Changes to a minibinder against a ParB/Sulfiredoxin domain protein

The binder covered a surface made of a short helix with its flanking loops, a longer loop bearing a lysine and a tyrosine, and several nearby strands. The target was a ParB/Sulfiredoxin domain-containing protein from Eubacteriales, possibly just one domain of it, and the binder was a 63-residue minibinder.

Target sequence: MFTLTSTLQYAEAGRIEEWVHLFLNDEGNNVPFSEGLKLEKRYYFGPLKFKLDMFARCCGPEPNNKYVVDGEGFEKHVSELQKRIKDGWDMPPLIVNYFNGTFELNDGNHRYEALKRSGIDEYFFIVWTTDKPDAINFSKEFCQM

Starting binder: MIRIPKSDNDEDVFFVLNELQWQSEQGGSISNDELDDYLDELVGNVKSPKVKAFIRRFIARLK

A model of the two together, with the target as the first chain:
Amino acid sequence: MFTLTSTLQYAEAGRIEEWVHLFLNDEGNNVPFSEGLKLEKRYYFGPLKFKLDMFARCCGPEPNNKYVVDGEGFEKHVSELQKRIKDGWDMPPLIVNYFNGTFELNDGNHRYEALKRSGIDEYFFIVWTTDKPDAINFSKEFCQM
Amino acid sequence: MIRIPKSDNDEDVFFVLNELQWQSEQGGSISNDELDDYLDELVGNVKSPKVKAFIRRFIARLK
């Protein structure tokens, strides 16, 4: 149900925001993020393909991460996702915030690491912004082709 | 234990709230005193009144 293929179909129909909420409340299991997104109008873009090196994990066991988490749990989860990727998982896009010229990886920190460890250097992301200047700037920098 | 970084982006709080919910669901106990400490720190780190109100409602649900 929650696949890159289905995400692209939602985006083509102009329903990417709906897909985000359905995903976060189901397979994504990130209810606080879904609720927080509904607090005000957000602008959504994508799925768009980006080089992974454009982003960084914000969480992990490394002590200099923004959010430091348990190492055993992190490693186990990443390893499970790597196996799914190697088995041909039609993986849904990751979700990033564009804020004041920078990106924050909100959902998919484990999937991001699994992609990198699997030797994959680009993937699909949904990008969201809160204010209109960020939406305009993001569009100008990354959506003009 | 969750470290709460300083941030100019109020939406960064959503990650912390998800981690608190996860810890609550693991059968571990976050005491009401600990939740109040998280509430104070989170509210102090955000600018938007809507986000402040959301944090208060969310923390109350965990109690």

All structures and outcomes were computed, and none was measured by experiment. Each trial was made on the best design so far, called the incumbent, and compared with it. Changes always refer to binder residues.

Trial 1. The changes p.Asp8Leu + p.Asn9Ser fell in the loop before the binder's first helix. Both original residues rested against target Phe99, and Asn9 also hydrogen-bonded to target Asn97. The modeled complex suggested essentially unchanged binding, and the starting design stayed the incumbent. Neither new residue kept a steady contact, although binder Gln21 gained a hydrogen bond to target Asn29. The loop contacts were probably dispensable or offset elsewhere.

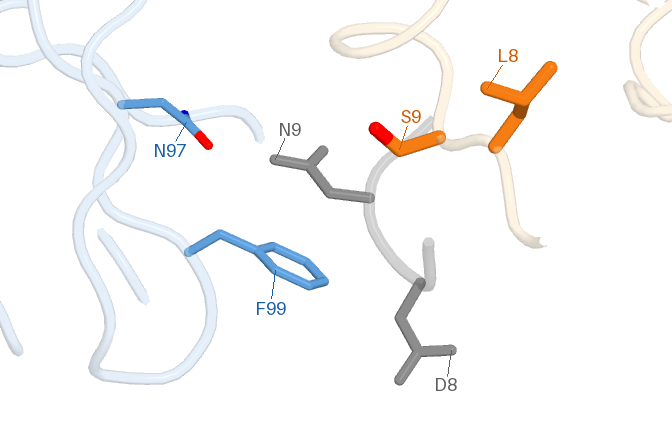
The changes p.Asp8Leu + p.Asn9Ser near target Asn97 and Phe99, with old side chains gray, new ones orange and target residues blue. Each close-up shows one of several predicted models, with close polar atoms joined by dashes; only those that persist from model to model count as bonds in the text.

Trial 2. In p.Val16Tyr + p.Phe54Asn, the first helix lost a valine that touched target Tyr67, and the third lost a ring lying across target Glu35, Gly36 and Leu39. This variant was predicted to bind more loosely and was set aside. It could not be placed on the target with confidence. A small amide may cover that helix poorly, or a tyrosine may crowd Tyr67, and the two possibilities could not be separated.

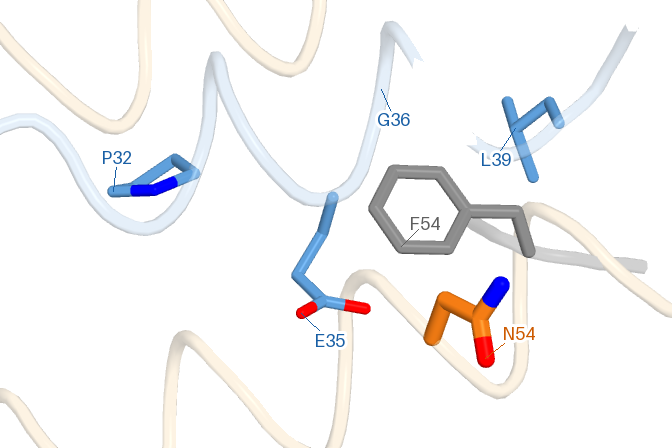
The change p.Phe54Asn beside target Pro32, Glu35, Gly36 and Leu39.

Trial 3. The change p.Asn18Ala shortened a first-helix side chain that met target Asn30 and Pro32. It was computed to be neutral for binding and was not kept. Alanine still touched Pro32 but no longer reached Asn30, so the asparagine's additional contact had apparently contributed little.

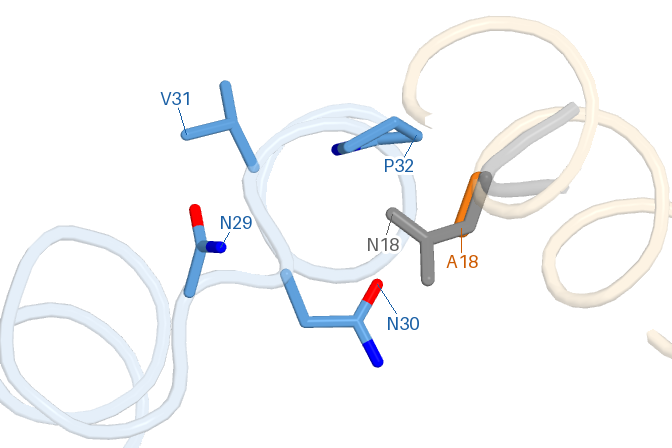
The change p.Asn18Ala beside target Asn29, Asn30, Val31 and Pro32.

Trial 4. One turn further along, p.Gln21Ile replaced a glutamine that leaned on target Pro32. The model suggested loosened binding, and the incumbent stood. No reliable arrangement of the complex emerged. A branched hydrocarbon may be poorly suited to a position so near the target's polar, asparagine-bearing loop.

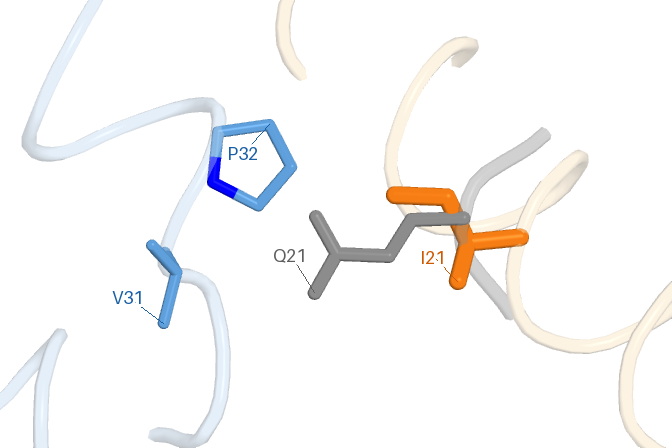
The change p.Gln21Ile beside target Val31 and Pro32.

Trial 5. Near the binder's amino terminus, p.Pro5Glu replaced a loop proline that sat against target Lys66 and Tyr67. The variant was expected to bind about as well as the incumbent and was not adopted. Glutamate touched Lys66 without forming a salt bridge and lost Tyr67, suggesting that the proline ring was not essential.

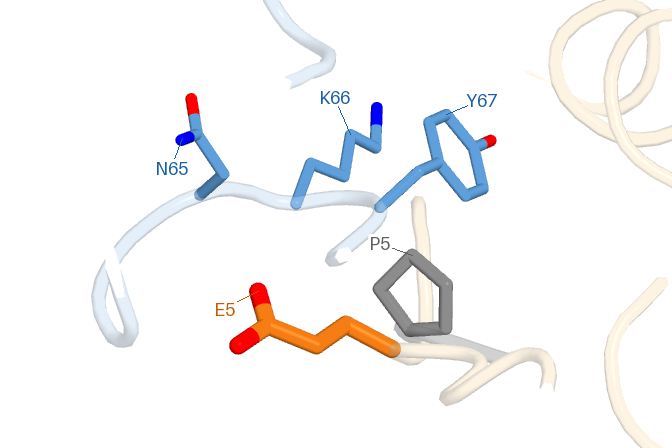
The change p.Pro5Glu beside target Asn65, Lys66 and Tyr67.

Trial 6. The pair p.Pro5Leu + p.Leu17Ala replaced the same proline, along with a first-helix leucine that only grazed target Pro32. The pair was predicted to hurt binding and was discarded. The binder's placement became uncertain, leaving no contacts to explain the result. Since glutamate had been tolerated at position 5, suspicion fell on leucine's particular shape there or on lost packing at position 17.

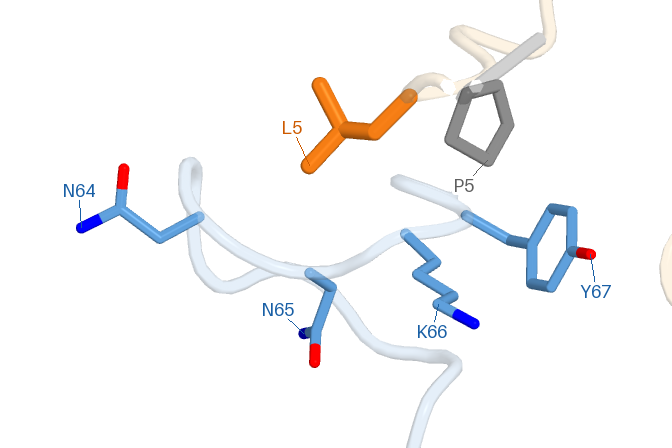
The change p.Pro5Leu beside target Asn64, Asn65, Lys66 and Tyr67.

Trial 7. With p.Asn18His, an imidazole ring replaced the amide next to target Asn30 and Pro32. The modeled complex pointed to tighter binding, and the variant became the incumbent. Histidine kept those contacts and added a hydrogen bond to the backbone of target Asn29. Its reach probably mattered, since neither asparagine nor alanine had made that bond.

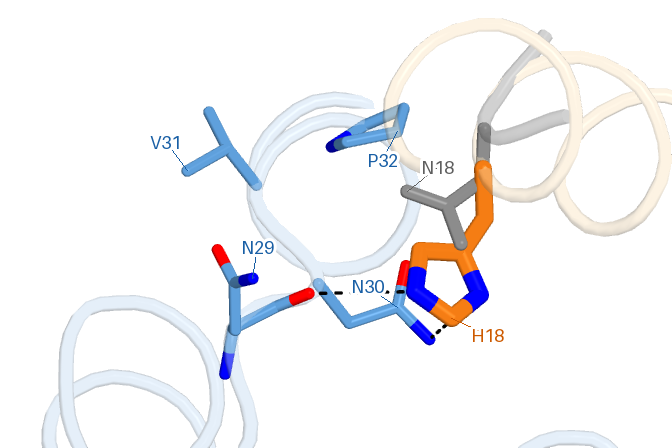
The change p.Asn18His beside target Asn29, Asn30, Val31 and Pro32.

Trial 8. Next came p.Asp12Met + p.Phe58Met. In the first helix, Asp12 formed a salt bridge with target Lys66 and a backbone hydrogen bond with Tyr67, but lay near the like charge of Glu104. In the third, Phe58 touched target Pro32. Predicted binding matched the incumbent's, and neither change was kept. Met12 lay against Tyr67, Met58 preserved the Pro32 contact, and binder Trp22 reached target His77. New packing and relief of repulsion may have balanced the lost polar bonds.

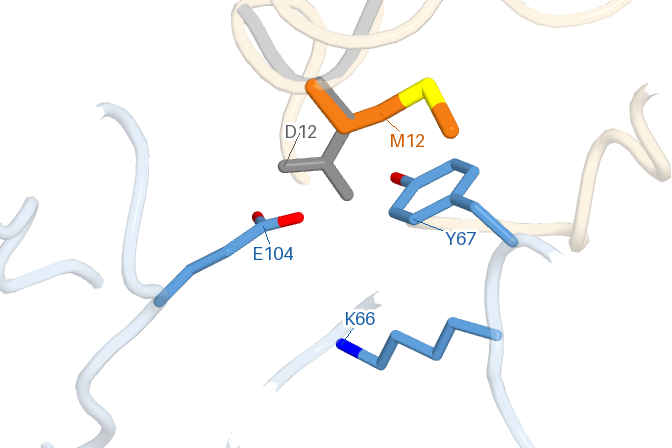
The change p.Asp12Met beside target Lys66, Tyr67 and Glu104.

Trial 9. Both changes in p.Glu25Asp + p.Arg61Lys preserved charge. Glu25, in the first helix, had no steady target contact, while Arg61, in the third, formed a salt bridge with target Glu35. The pair hurt predicted binding and was dropped. Asp25 remained out of contact, and Lys61 only brushed Glu35. Losing the bridge was the likeliest cause, as arginine reaches further than lysine, although binder residues 11 and 21 also lost contacts.

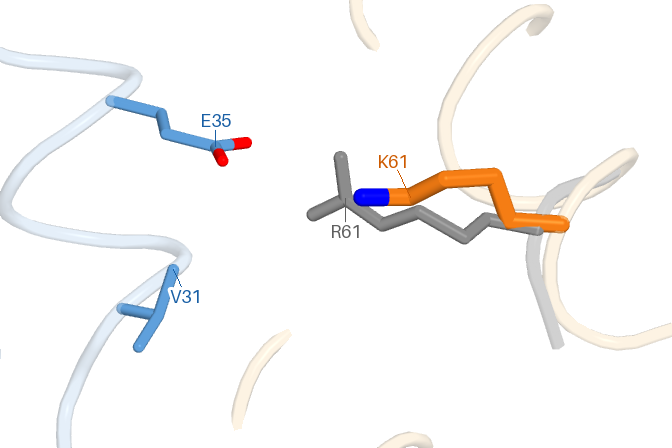
The change p.Arg61Lys beside target Val31 and Glu35.

Trial 10. At the start of the first helix, p.Glu11Pro removed a glutamate that touched target Trp128, formed a salt bridge with Arg42 and hydrogen-bonded to Thr130, while sitting near the like-charged Glu40. The model suggested tightened binding, making this the new incumbent. Proline nestled against target Asn97 and Trp128, and binder Asp10 took over both the Arg42 bridge and the proximity to Glu40. Proline suits a helix's first turn and packs well against aromatic rings, which may have outweighed contacts lost by binder Asn9 and Phe14.

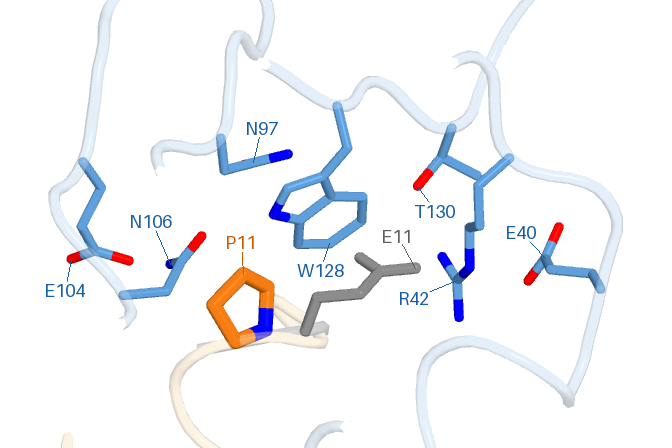
The change p.Glu11Pro among target Glu40, Arg42, Asn97, Glu104, Asn106, Trp128 and Thr130.

Trial 11. The pair p.Ser7Thr + p.Gln21Arg altered a loop serine with no steady contact and a glutamine that now only skimmed target Val31 and Pro32. The variant was predicted to bind more tightly, and both changes were carried forward. Thr7 stayed clear of the target, whereas Arg21 hydrogen-bonded to Asn29 and lay against Val31. Binder His18 shifted its hydrogen bond to Asn30. Arginine's long stem and polar tip offered a plausible explanation, though it was not tested alone.

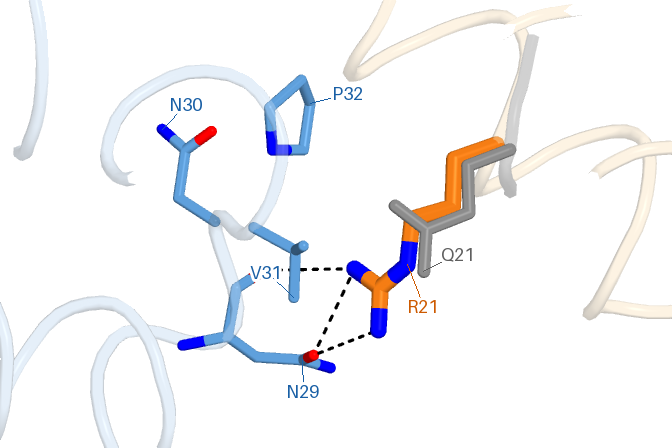
The change p.Gln21Arg beside target Asn29, Asn30, Val31 and Pro32.

Trial 12. Adjacent first-helix residues were replaced in p.His18Gln + p.Glu19Leu. His18 touched and hydrogen-bonded to target Asn30, and Glu19 had no steady partner. The pair was computed to help binding and entered the incumbent. Gln18 restored the bond to the Asn29 backbone and touched Asn30 and Pro32, while Leu19 settled against target Tyr67. Binder Phe14, Phe15 and Val16 also gained packing. The helix seemed better seated, but either change could have been responsible.

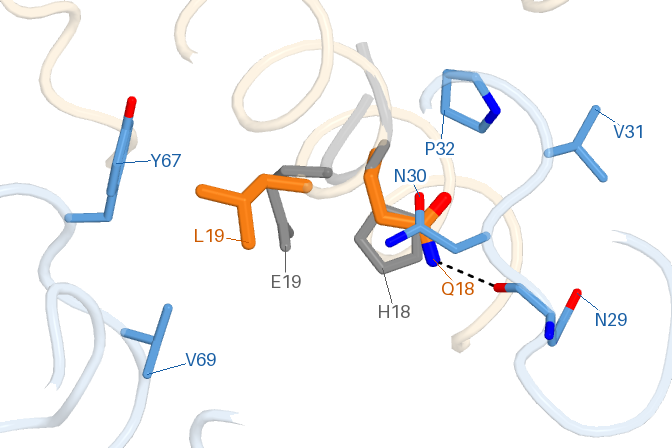
The changes p.His18Gln + p.Glu19Leu near target Asn29, Asn30, Val31, Pro32, Tyr67 and Val69.

Trial 13. The change p.Phe58Gln put a polar side chain in place of the ring resting on target Pro32. The modeled complex suggested much looser binding, and the incumbent was retained. Gln58 hydrogen-bonded to target Glu35 but gave up Pro32. Given methionine's earlier tolerance, the position probably needed nonpolar contact with that proline, for which an exposed hydrogen bond was a poor substitute.

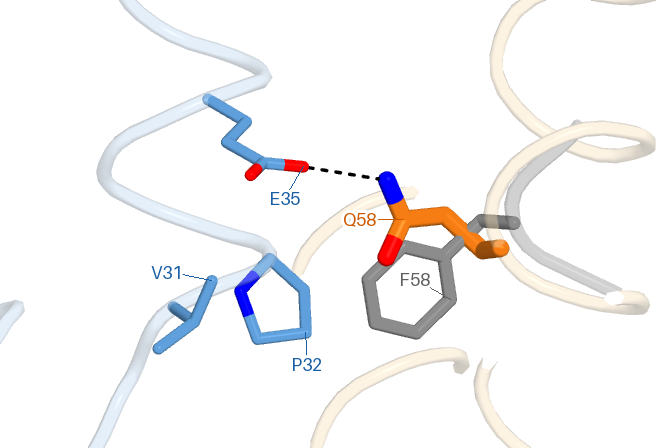
The change p.Phe58Gln beside target Val31, Pro32 and Glu35.

Trial 14. In p.Gln18Phe + p.Phe58Val, both original residues touched target Pro32, and Gln18 also met Asn30 and bonded to the Asn29 backbone. The variant was expected to bind far more loosely and was rejected. Phe18 touched only Asn30, and Val58 merely grazed Glu35. Binder Leu17 also left Pro32, though Arg21 moved onto it. Valine was probably too short and phenylalanine could not supply the hydrogen bond, but their shares of the loss were unknown.

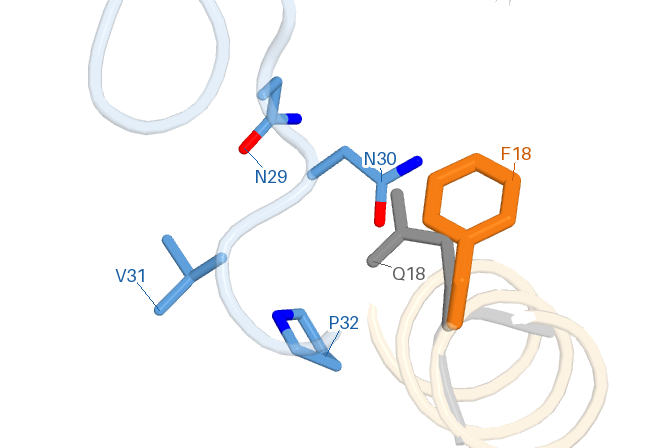
The change p.Gln18Phe beside target Asn29, Asn30, Val31 and Pro32.

Trial 15. The pair p.Arg21His + p.Phe54His replaced the arginine engaging target Asn29 and Val31 and the ring covering target Pro32, Glu35, Gly36 and Leu39. It was predicted to hurt binding severely and was not kept. His21 still bonded to Asn29 but lost its backbone and Val31. His54 bonded to the Pro32 backbone but left Gly36, and binder Lys50 came away from Leu39. Shorter reach at 21, greater polarity at 54, or both may have been costly.

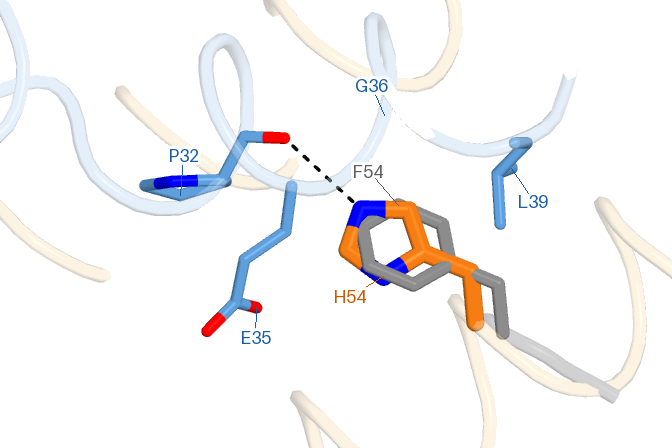
The change p.Phe54His beside target Pro32, Glu35, Gly36 and Leu39.

Trial 16. The change p.Glu25Leu removed a charge that lay only in glancing contact with target Asn29. The model suggested no real change in binding, so the incumbent stayed. Leucine touched Asn29 just as lightly, consistent with a position on the rim of the interface.

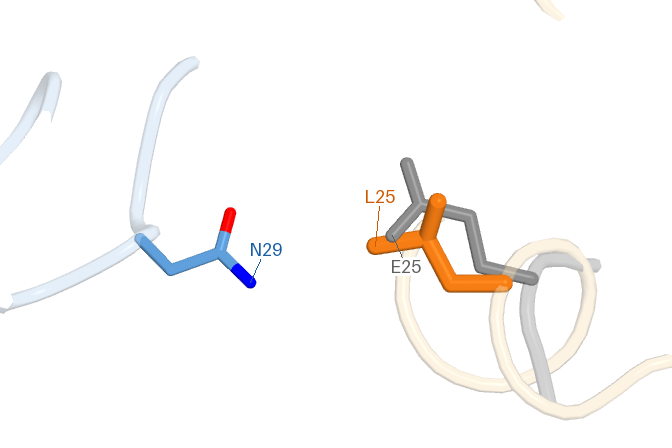
The change p.Glu25Leu beside target Asn29.

Trial 17. In the first helix, p.Phe14Arg replaced a ring seated against target Phe33, Gly36 and Leu39. This variant was predicted to bind far more loosely and was discarded. The model found no trustworthy placement for it. A charged side chain in that nonpolar patch would probably give up both aromatic packing and favorable contact with water.

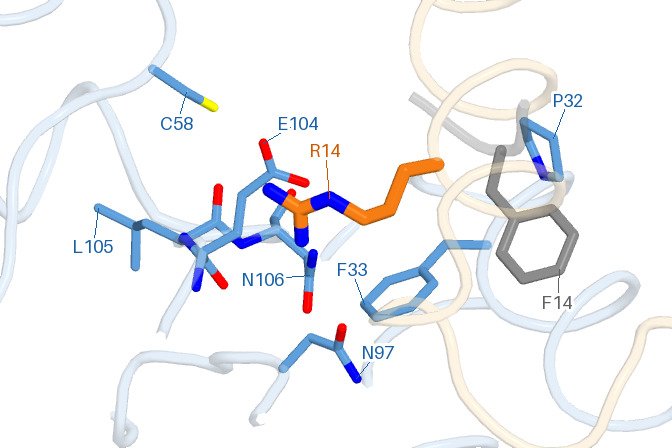
The change p.Phe14Arg, laid onto the earlier design's pose, near target Pro32, Phe33, Cys58, Asn97, Glu104, Leu105 and Asn106.

Trial 18. The first-helix pair p.Val16Thr + p.Leu20Ile replaced a valine touching target Tyr67 and a leucine with no steady target contact. The pair was predicted to help binding, and the variant became the incumbent. Thr16 only brushed Tyr67 and Ile20 made no steady contact, so the contacts did not explain the gain.

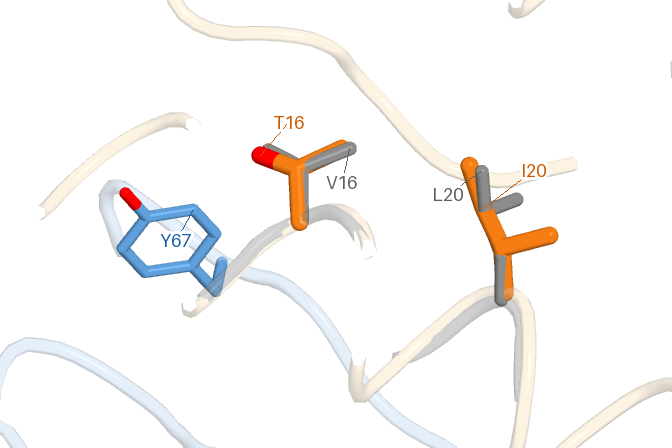
The changes p.Val16Thr + p.Leu20Ile near target Tyr67.

That incumbent was the best design overall, with a confidently modeled interface and far better predicted binding than the start. It carried p.Ser7Thr + p.Glu11Pro + p.Val16Thr + p.Asn18Gln + p.Glu19Leu + p.Leu20Ile + p.Gln21Arg.

Final binder: MIRIPKTDNDPDVFFTLQLIRWQSEQGGSISNDELDDYLDELVGNVKSPKVKAFIRRFIARLK

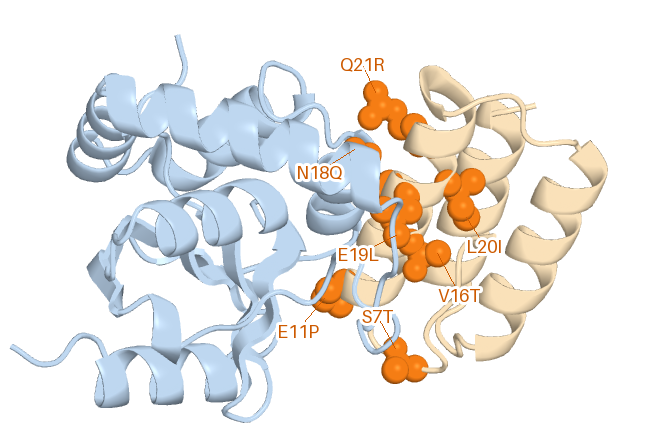
The whole final complex, with the target pale blue, the binder pale orange and side chains that differ from the start as orange spheres.

Against this target, the predictions favored nonpolar cover for the helix running from Val31 to Leu39. Binder Phe14 lay against target Phe33, Gly36 and Leu39, Phe54 spanned the helix face, and position 58 needed a hydrophobic side chain long enough to reach Pro32. Beside that patch, they favored long hydrogen-bonding side chains directed at target Asn29: histidine or glutamine at binder position 18 and arginine at 21.

Elsewhere, the favored design set Pro11 against target Trp128, placed Leu19 and the untested Phe15 against Tyr67, and kept Arg61 paired with Glu35. Binder positions 8, 9, 12 and 25 appeared more forgiving.

The clearest things to avoid, by these predictions, were a charge at 14, a polar side chain at 58 and isoleucine at 21. Polar residues at 54, phenylalanine at 18, valine at 58 and lysine at 61 also looked unfavorable, though each was tried only alongside another change.